# Editing a minibinder against glutathione S-transferase

The target is a bacterial glutathione S-transferase.

Target sequence: MPPNLRETIEALNERIYPSLNNGVYRAGFATTQEAYEDAFAGVFAMLDELEERLGDGRKFLIDERFTEADVRLFVTLVRFDLAYYGLFKCNLRRIADDSKLSAYLARVLDIPGIRETVNIDHIKRGHYSIKTLNPTGIVPVGPEMPS

Starting binder: GLEEIAEELAEAGIKGIQALAAAELLMNIDQEDAEKFLKMFIEDLDENFSREDKIIITKILIKIIKENEEYFGEKGKRLIKILEEYLKELEAEQ

Predicted complex (target, then binder):
């Protein structure tokens, strides 16, 4: 990997991870209203920033190049509407409501091999089996991910 | 840390997505929930992936847990034991 590309990827991951990838868990497992609202604000501030970044005609986070930064972002985005919105109370809006982020998610899903990594039932049951957050074990019927 | 895992994912392509997703969940939940999730994760691997892909995913997840021992702690040792037993079963299936 070229050194300047690696530095760019690392900078993106360091910026995104605390507020978004980890932030959804901090919101979902918060034990005080203040901690929840702080994490919640960070999640949606980062989603706003990514929506703007992806709105300039680029295909992926670094122009046309699919990198591990996209892999890490994709993991969180594809799970957001299925689990983080409901179970973790990250409910200001869905990824489906953000036109650039939802288009980005579709582009990544269309990369050969990626759709096959997404098991909606596994994602939902895995998260909703967390008994401290979902003691009844009820798994929501929706939403459905675009095919 | 996670940066080293990300580098391996870039080299292995998209096959590591399941392992990364599992690792992030396992890191953030307590041991009892983590063991329960891991057993469900293994069942879903058995239902949906080839033997070769299951081996790759399992090896990547073990590596992630080992390289993040400070965050996993004692939970990590237990999860690795479960995964290594699974890996042994997969490799014996030939």
């Amino acid at each position: 990997m070229p050194p300047n590309l690696r530095e760019t990827i690392e900078a993106l991951n360091e910026r995104i991870y605390p507020s978004l990838n980890n932030g959804v868990y901090r919101a979902g497992f918060a034990t005080t209203q203040e901690a929840y609202e702080d994490a919640f604000a960070g999640v949606f501030a980062m989603l706003d920033e990514l929506e703007e970044r992806l709105g300039d005609g680029r295909k992926f986070l670094i122009d046309e190049r699919f990198t591990e930064a996209d892999v890490r972002l994709f993991v969180t985005l594809v799970r957001f509407d299925l689990a983080y919105y409901g179970l973790f109370k990250c409910n200001l809006r869905r990824i489906a409501d953000d036109s650039k982020l939802s288009a980005y998610l579709a582009r990544v899903l269309d990369i050969p091999g990626i759709r096959e990594t997404v098991n909606i039932d596994h994602i939902k049951r895995g998260h909703y089996s967390i008994k401290t957050l979902n003691p009844t074990g009820i798994v929501p019927v929706g939403p459905e991910m675009p095919s | 840390g996670l940066e080293e895992i990300a580098e391996e994912l870039a080299e292995a392509g998209i096959k590591g997505i399941q392992a990364l997703a599992a690792a992030e969940l396992l890191m953030n939940i307590d041991q009892e929930d983590a063991e329960k999730f891991l057993k469900m994760f293994i069942e879903d691997l058995d239902e949906n992936f080839s033997r070769e892909d299951k081996i790759i995913i399992t090896k990547i997840l073990i590596k992630i847990i080992k390289e993040n021992e400070e965050y996993f702690g004692e939970k990590g040792k237990r999860l690795i034991k479960i995964l290594e037993e699974y890996l042994k079963e997969l490799e014996a299936e030939q």

Every structure and effect described here comes from comparing computed models, and none is measured.

## F41L

Binder residue F41, in helix 3, has no consistent contact with the target. Replacing it with leucine is expected to hurt, so the starting design remains the baseline. The variant cannot be placed reliably on the target. Contacts do not explain the loss, though the ring may support the binder's own fold.

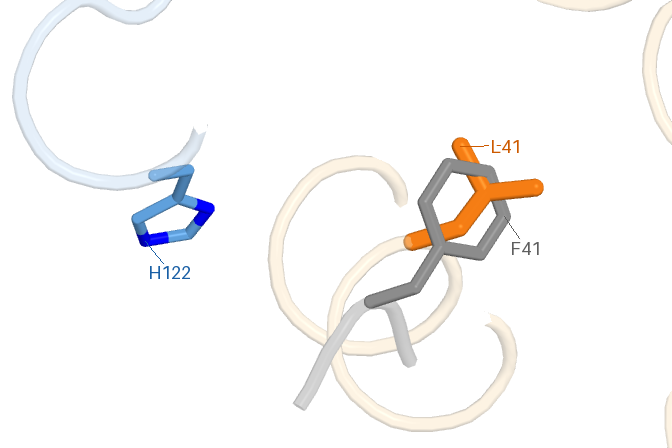
F41L near target H122, with the old side chain in gray, the new one in orange and the target residue in blue. Each close-up shows one of several predicted models, with close polar atoms joined by dashes; the text follows the consensus of the predictions, so the two can differ.

## L2K + I17Q + A21L

In binder helix 2, I17 rests against target F74, I114 and T117, while A21 grazes target V75 and R79. Loop residue L2 has no regular partner. With all three edited, computed binding goes down, and no dependable pose emerges. A polar glutamine may suit the largely hydrophobic patch poorly, but the edits cannot be separated.

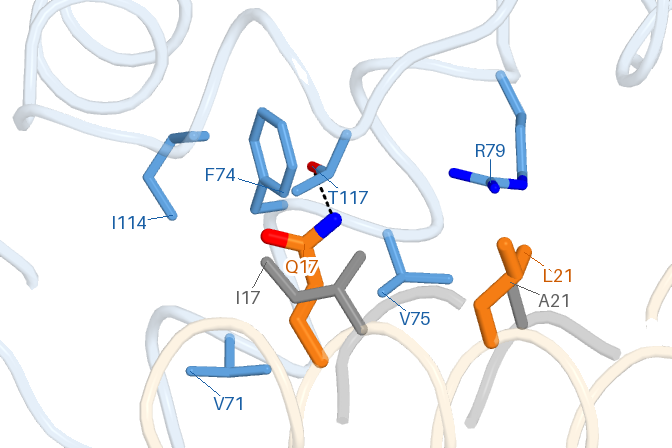
I17Q and A21L with target V71, F74, V75, R79, I114 and T117.

## N28H

N28, in binder helix 2, lies against target Y25. Histidine here is predicted to stabilize the complex, and this variant becomes the baseline. H28 keeps the Y25 contact and adds a hydrogen bond to target N22, probably because its ring offers both a flat packing surface and polar nitrogens. Elsewhere, binder E24 now meets target Y17, and binder D44 loses its salt bridge to target R125.

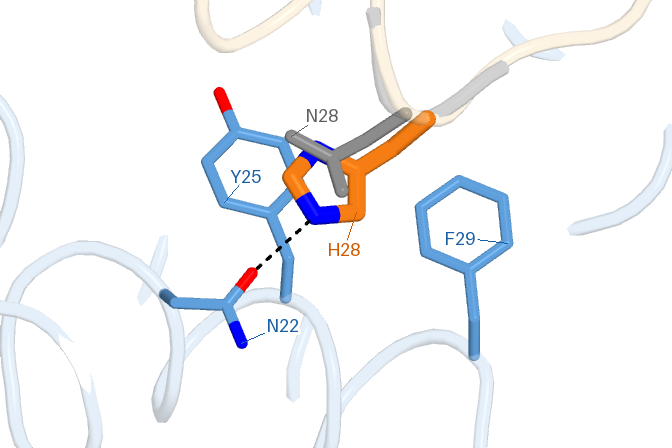
N28H with target N22, Y25 and F29.

## I17N + E24F + D44Y

In the baseline, binder I17 touches target V71, F74, V75 and T117, and E24, also in helix 2, touches target Y17 and Y25. D44, in helix 3, hydrogen-bonds to target H122. The combination is expected to hurt badly and is dropped. Its placement is uncertain. Lost hydrophobic packing at position 17 is one plausible cause, and disruption of the D44 hydrogen bond is another.

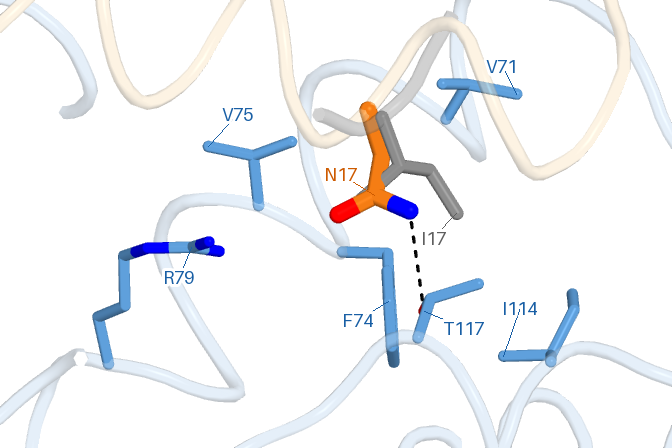
I17N with target V71, F74, V75, R79, I114 and T117.

## I17Y + Q18Y + D33F

Aromatic rings replace three binder residues: I17 on the hydrophobic patch, its neighbor Q18, which hydrogen-bonds to the backbone of target T117, and D33 in helix 3, which skims target I130 and K131. Computed binding falls sharply. The model finds no convincing arrangement, perhaps because the combined bulk is hard to accommodate, and no single ring can be blamed.

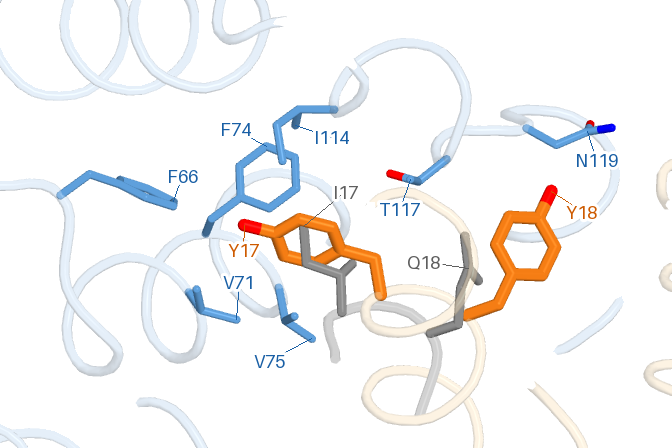
I17Y and Q18Y with target F66, V71, F74, V75, I114, T117 and N119.

## E24I

Binder E24 lies against two target tyrosines, Y17 and Y25. Isoleucine in its place is predicted to destabilize the complex greatly. I24 retains only the Y25 contact. A short side chain that branches next to the backbone may span this surface less well than flexible glutamate, despite being more hydrophobic.

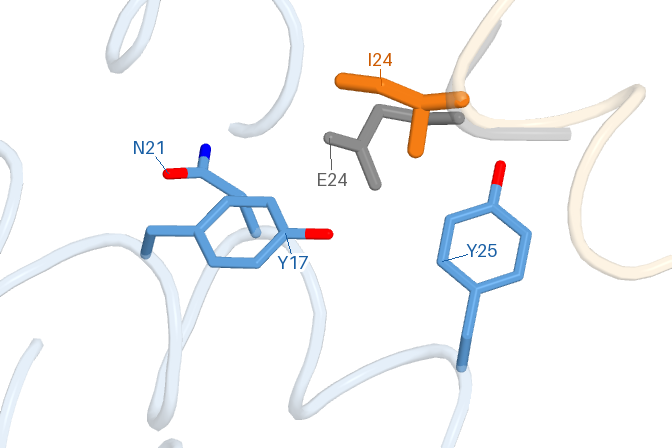
E24I with target Y17, N21 and Y25.

## H28I

This edit replaces the binder histidine that hydrogen-bonds to target N22 and leans on target Y25. Computed binding goes down steeply, leaving no trustworthy pose. Isoleucine has neither a flat face nor a polar group, features that asparagine and histidine share and that this site seems to prefer.

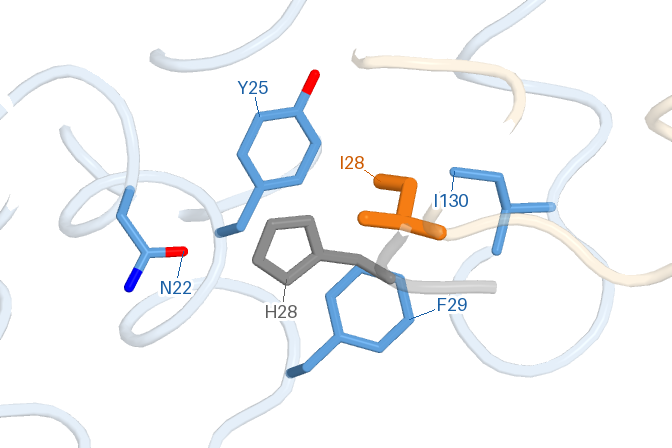
H28I with target N22, Y25, F29 and I130.

## G13V + Q18H + A21W

Binder G13, in a loop, only brushes target V71, as A21 does target V75 and R79. Binder Q18 hydrogen-bonds to the backbone of target T117. Together the edits are expected to hurt a great deal.

Each new side chain does find partners: V13 meets target V71 and I114, H18 keeps the backbone hydrogen bond, and W21 reaches target R79, I123 and H127. However, the binder shifts, separating its L20 from target R72 and its E24 from target Y17. The added bulk may be levering helix 2 out of position, so that new contacts come at the expense of the overall fit.

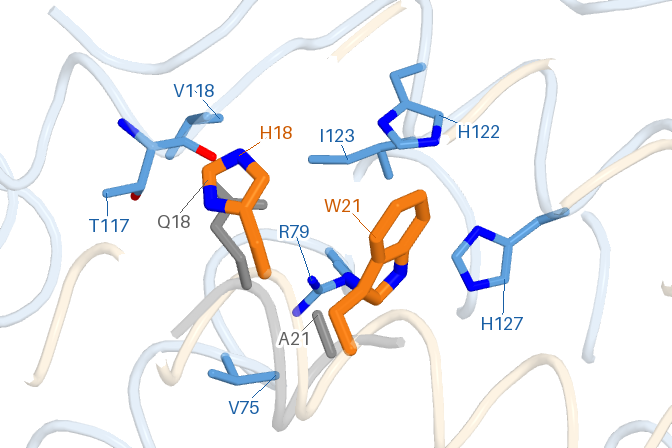
A21W and Q18H with target V75, R79, T117, V118, H122, I123 and H127.

## Q18L

Binder Q18 both touches target T117 and hydrogen-bonds to its backbone. Leucine is predicted to destabilize the complex severely, and the variant has no well-defined pose. Leucine is broadly similar in size but cannot form a side-chain hydrogen bond, which suggests that the amide matters here.

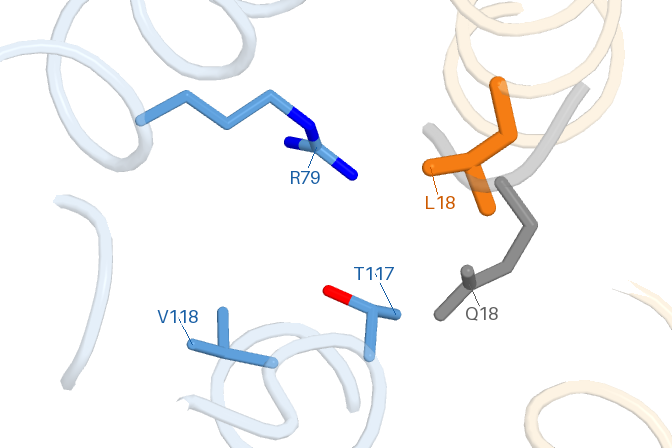
Q18L with target R79, T117 and V118.

## L20F

L20, in binder helix 2, sits against target R72. Phenylalanine leaves computed binding about where it was, and the edit is not kept. The ring contacts target V71 instead, apparently trading one contact for another of similar value.

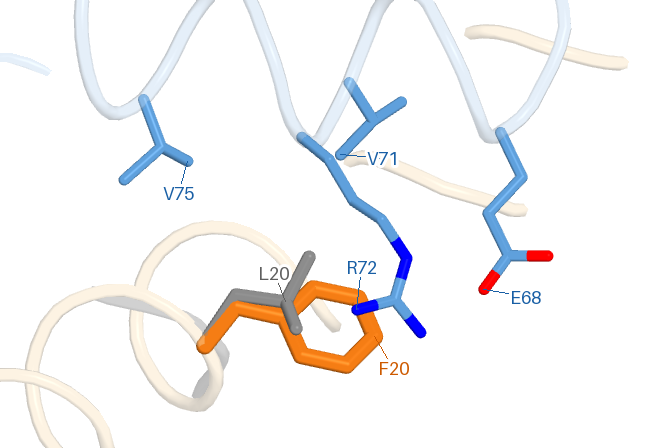
L20F with target E68, V71, R72 and V75.

## Q18H + H28V + M40Y

Binder Q18 and H28 hydrogen-bond to target T117 and N22, respectively, while M40 in helix 3 covers target G126. This variant is expected to hurt considerably. Its contacts cannot be read with confidence. Valine probably shares isoleucine's shortcomings at position 28, although either of the other edits could contribute.

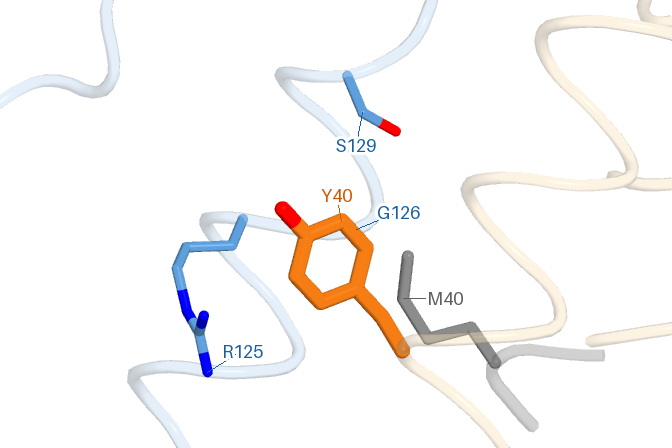
M40Y with target R125, G126 and S129.

## E3V + I14F + D33M

I14, at the start of binder helix 2, lies on target G113 and I114. The other two binder residues are peripheral: E3, in a loop, grazes target R6, and D33 grazes target I130 and K131. Computed binding drops far below the baseline, with no reliable placement. Phenylalanine may be too large so close to the target backbone, but its effect is not isolated.

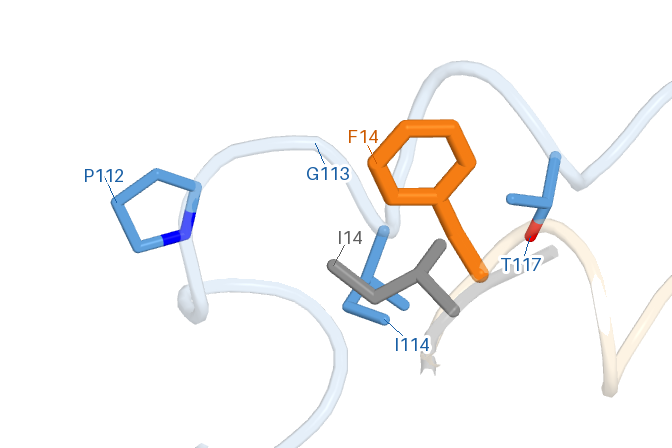
I14F with target P112, G113, I114 and T117.

## A6E + A10E + L25H

A6 and A10, in binder helix 1, make no lasting target contact, whereas L25 in helix 2 touches target Y25 and H127. The three edits are predicted to stabilize the complex, and all join N28H in the baseline.

Binder H25 still rests on H127 and now hydrogen-bonds to target Y25, H127 and the backbone of G126. Binder E10 forms a salt bridge with target R6 and touches target M1. Binder E6 lies against the target's E10 and E68, a potentially unfavorable meeting of like charges. The new hydrogen bonds and salt bridge plausibly outweigh that repulsion, though the gain belongs to the set.

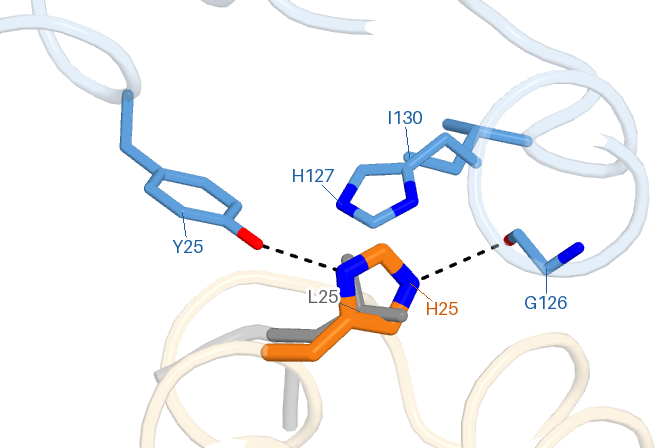
L25H with target Y25, G126, H127 and I130.

## I14P

Proline replaces the binder isoleucine that contacts target G113 and I114. Computed binding goes up, and the edit is carried forward.

P14 touches the same two residues, but other contacts rearrange. Binder I5 gains target R72, binder E6 forms a salt bridge with target R6, and binder L9 moves from target R72 to V71. Binder L2 and E10 lose their packing with target Y17 and M1, respectively. Proline is often comfortable in the first turn of a helix, and its rigidity may help orient the preceding loop and helix 1.

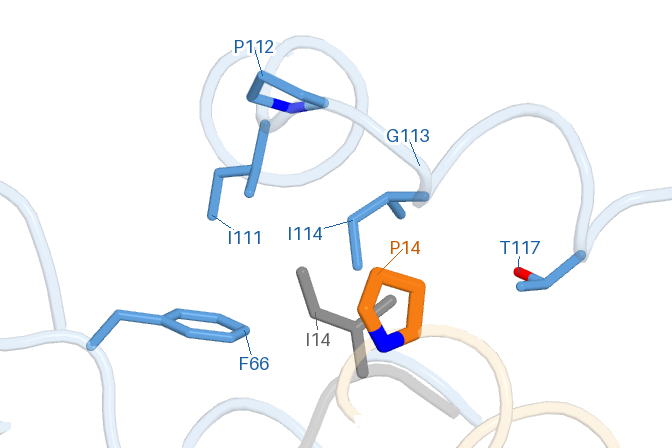
I14P with target F66, I111, P112, G113, I114 and T117.

## I17Y + E24F + K36T

Binder I17 now contacts target V71, F74, I114 and T117, while E24 only skims target N21, R72 and V75. K36, in binder helix 3, touches target S129. The variant is expected to make little difference, so the baseline stands.

Binder Y17 lies against target F74, V75 and T117 and hydrogen-bonds to both the side chain and backbone of T117. Binder F24 meets target Y17, N21 and V75, while T36 has no consistent partner. Binder P14 trades target G113 for F66 and I111, and binder I5 and Q18 lose packing contacts. Gains and losses may cancel. Rings at positions 17 and 24 can evidently fit in this background, so their earlier poor showing may reflect the accompanying edits or the older baseline.

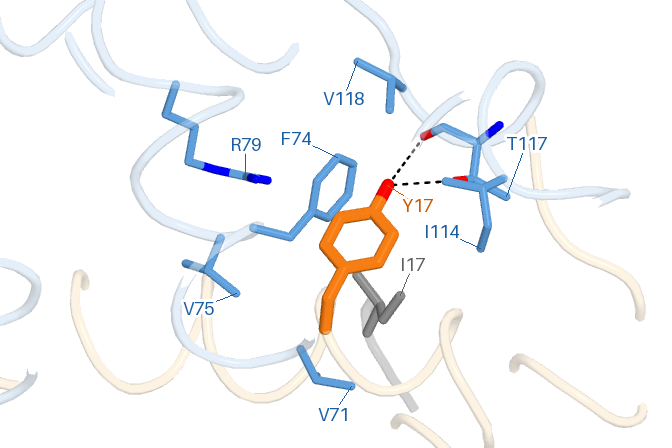
I17Y with target V71, F74, V75, R79, I114, T117 and V118.

## A21Y + E24I + D30L

Binder A21 rests on target V75, E24 makes only glancing contacts, and loop residue D30 forms a salt bridge with target K131. Editing all three is predicted to destabilize the complex strongly, and the variant is dropped.

Y21 reaches target R79 and H127, I24 touches target Y17 and Y25, and L30 merely brushes target T132. The salt bridge is gone, binder H25 loses its hydrogen bond to target H127, and binder I5 and L9 lose target R72 and V71. Crowding at position 21 and the missing charge pair are both plausible causes, as is E24I, which was unfavorable alone.

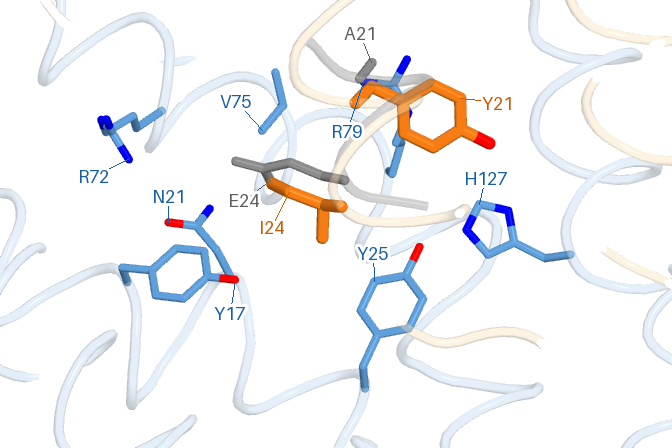
A21Y and E24I with target Y17, N21, Y25, R72, V75, R79 and H127.

## The resulting design: A6E + A10E + I14P + L25H + N28H

The best design is the baseline established by I14P. Its computed binding is far above that of the starting binder, and its interface is modelled with confidence.

Final sequence: GLEEIEEELEEAGPKGIQALAAAEHLMHIDQEDAEKFLKMFIEDLDENFSREDKIIITKILIKIIKENEEYFGEKGKRLIKILEEYLKELEAEQ

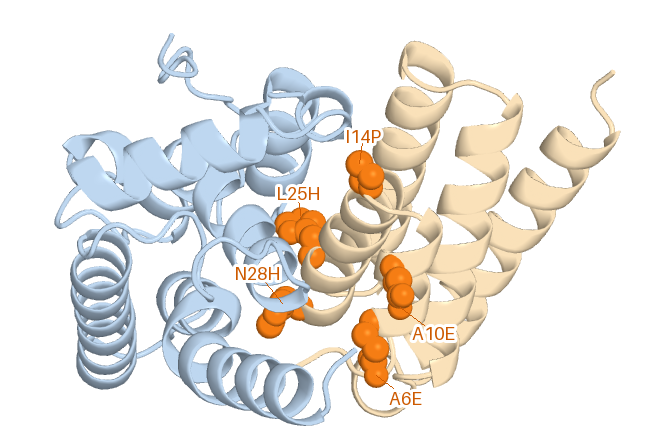
The whole final complex, with the target in pale blue, the binder in pale orange and the side chains that differ from the start as orange spheres.

## What the predictions favor

Binder helix 2 carries the center of the interface. The predictions favor proline at position 14 against target G113 and I114, and a side chain with substantial nonpolar surface at 17 on the patch around target F74. Isoleucine serves there, and tyrosine is tolerated in one combination. They also favor glutamine at 18 beside target T117, leucine or phenylalanine at 20, and a small residue at 21 over target V75. At 25 and 28, histidines suit the aromatic yet polar surface around target Y25 and H127.

At the edges, the favored design pairs binder E6 with target R6, and binder D30 and E32 with target K131. In helix 3, F37 and M40 cover target G126, while D44 and E47 hydrogen-bond to target N119 and H122, respectively. None of these positions is tested alone.

The clearest things to avoid are aliphatic replacements at binder positions 18, 24 and 28, and leucine in place of F41. Bulky residues at 21 and polar amides at 17 also look unfavorable, though that evidence comes only from combined edits.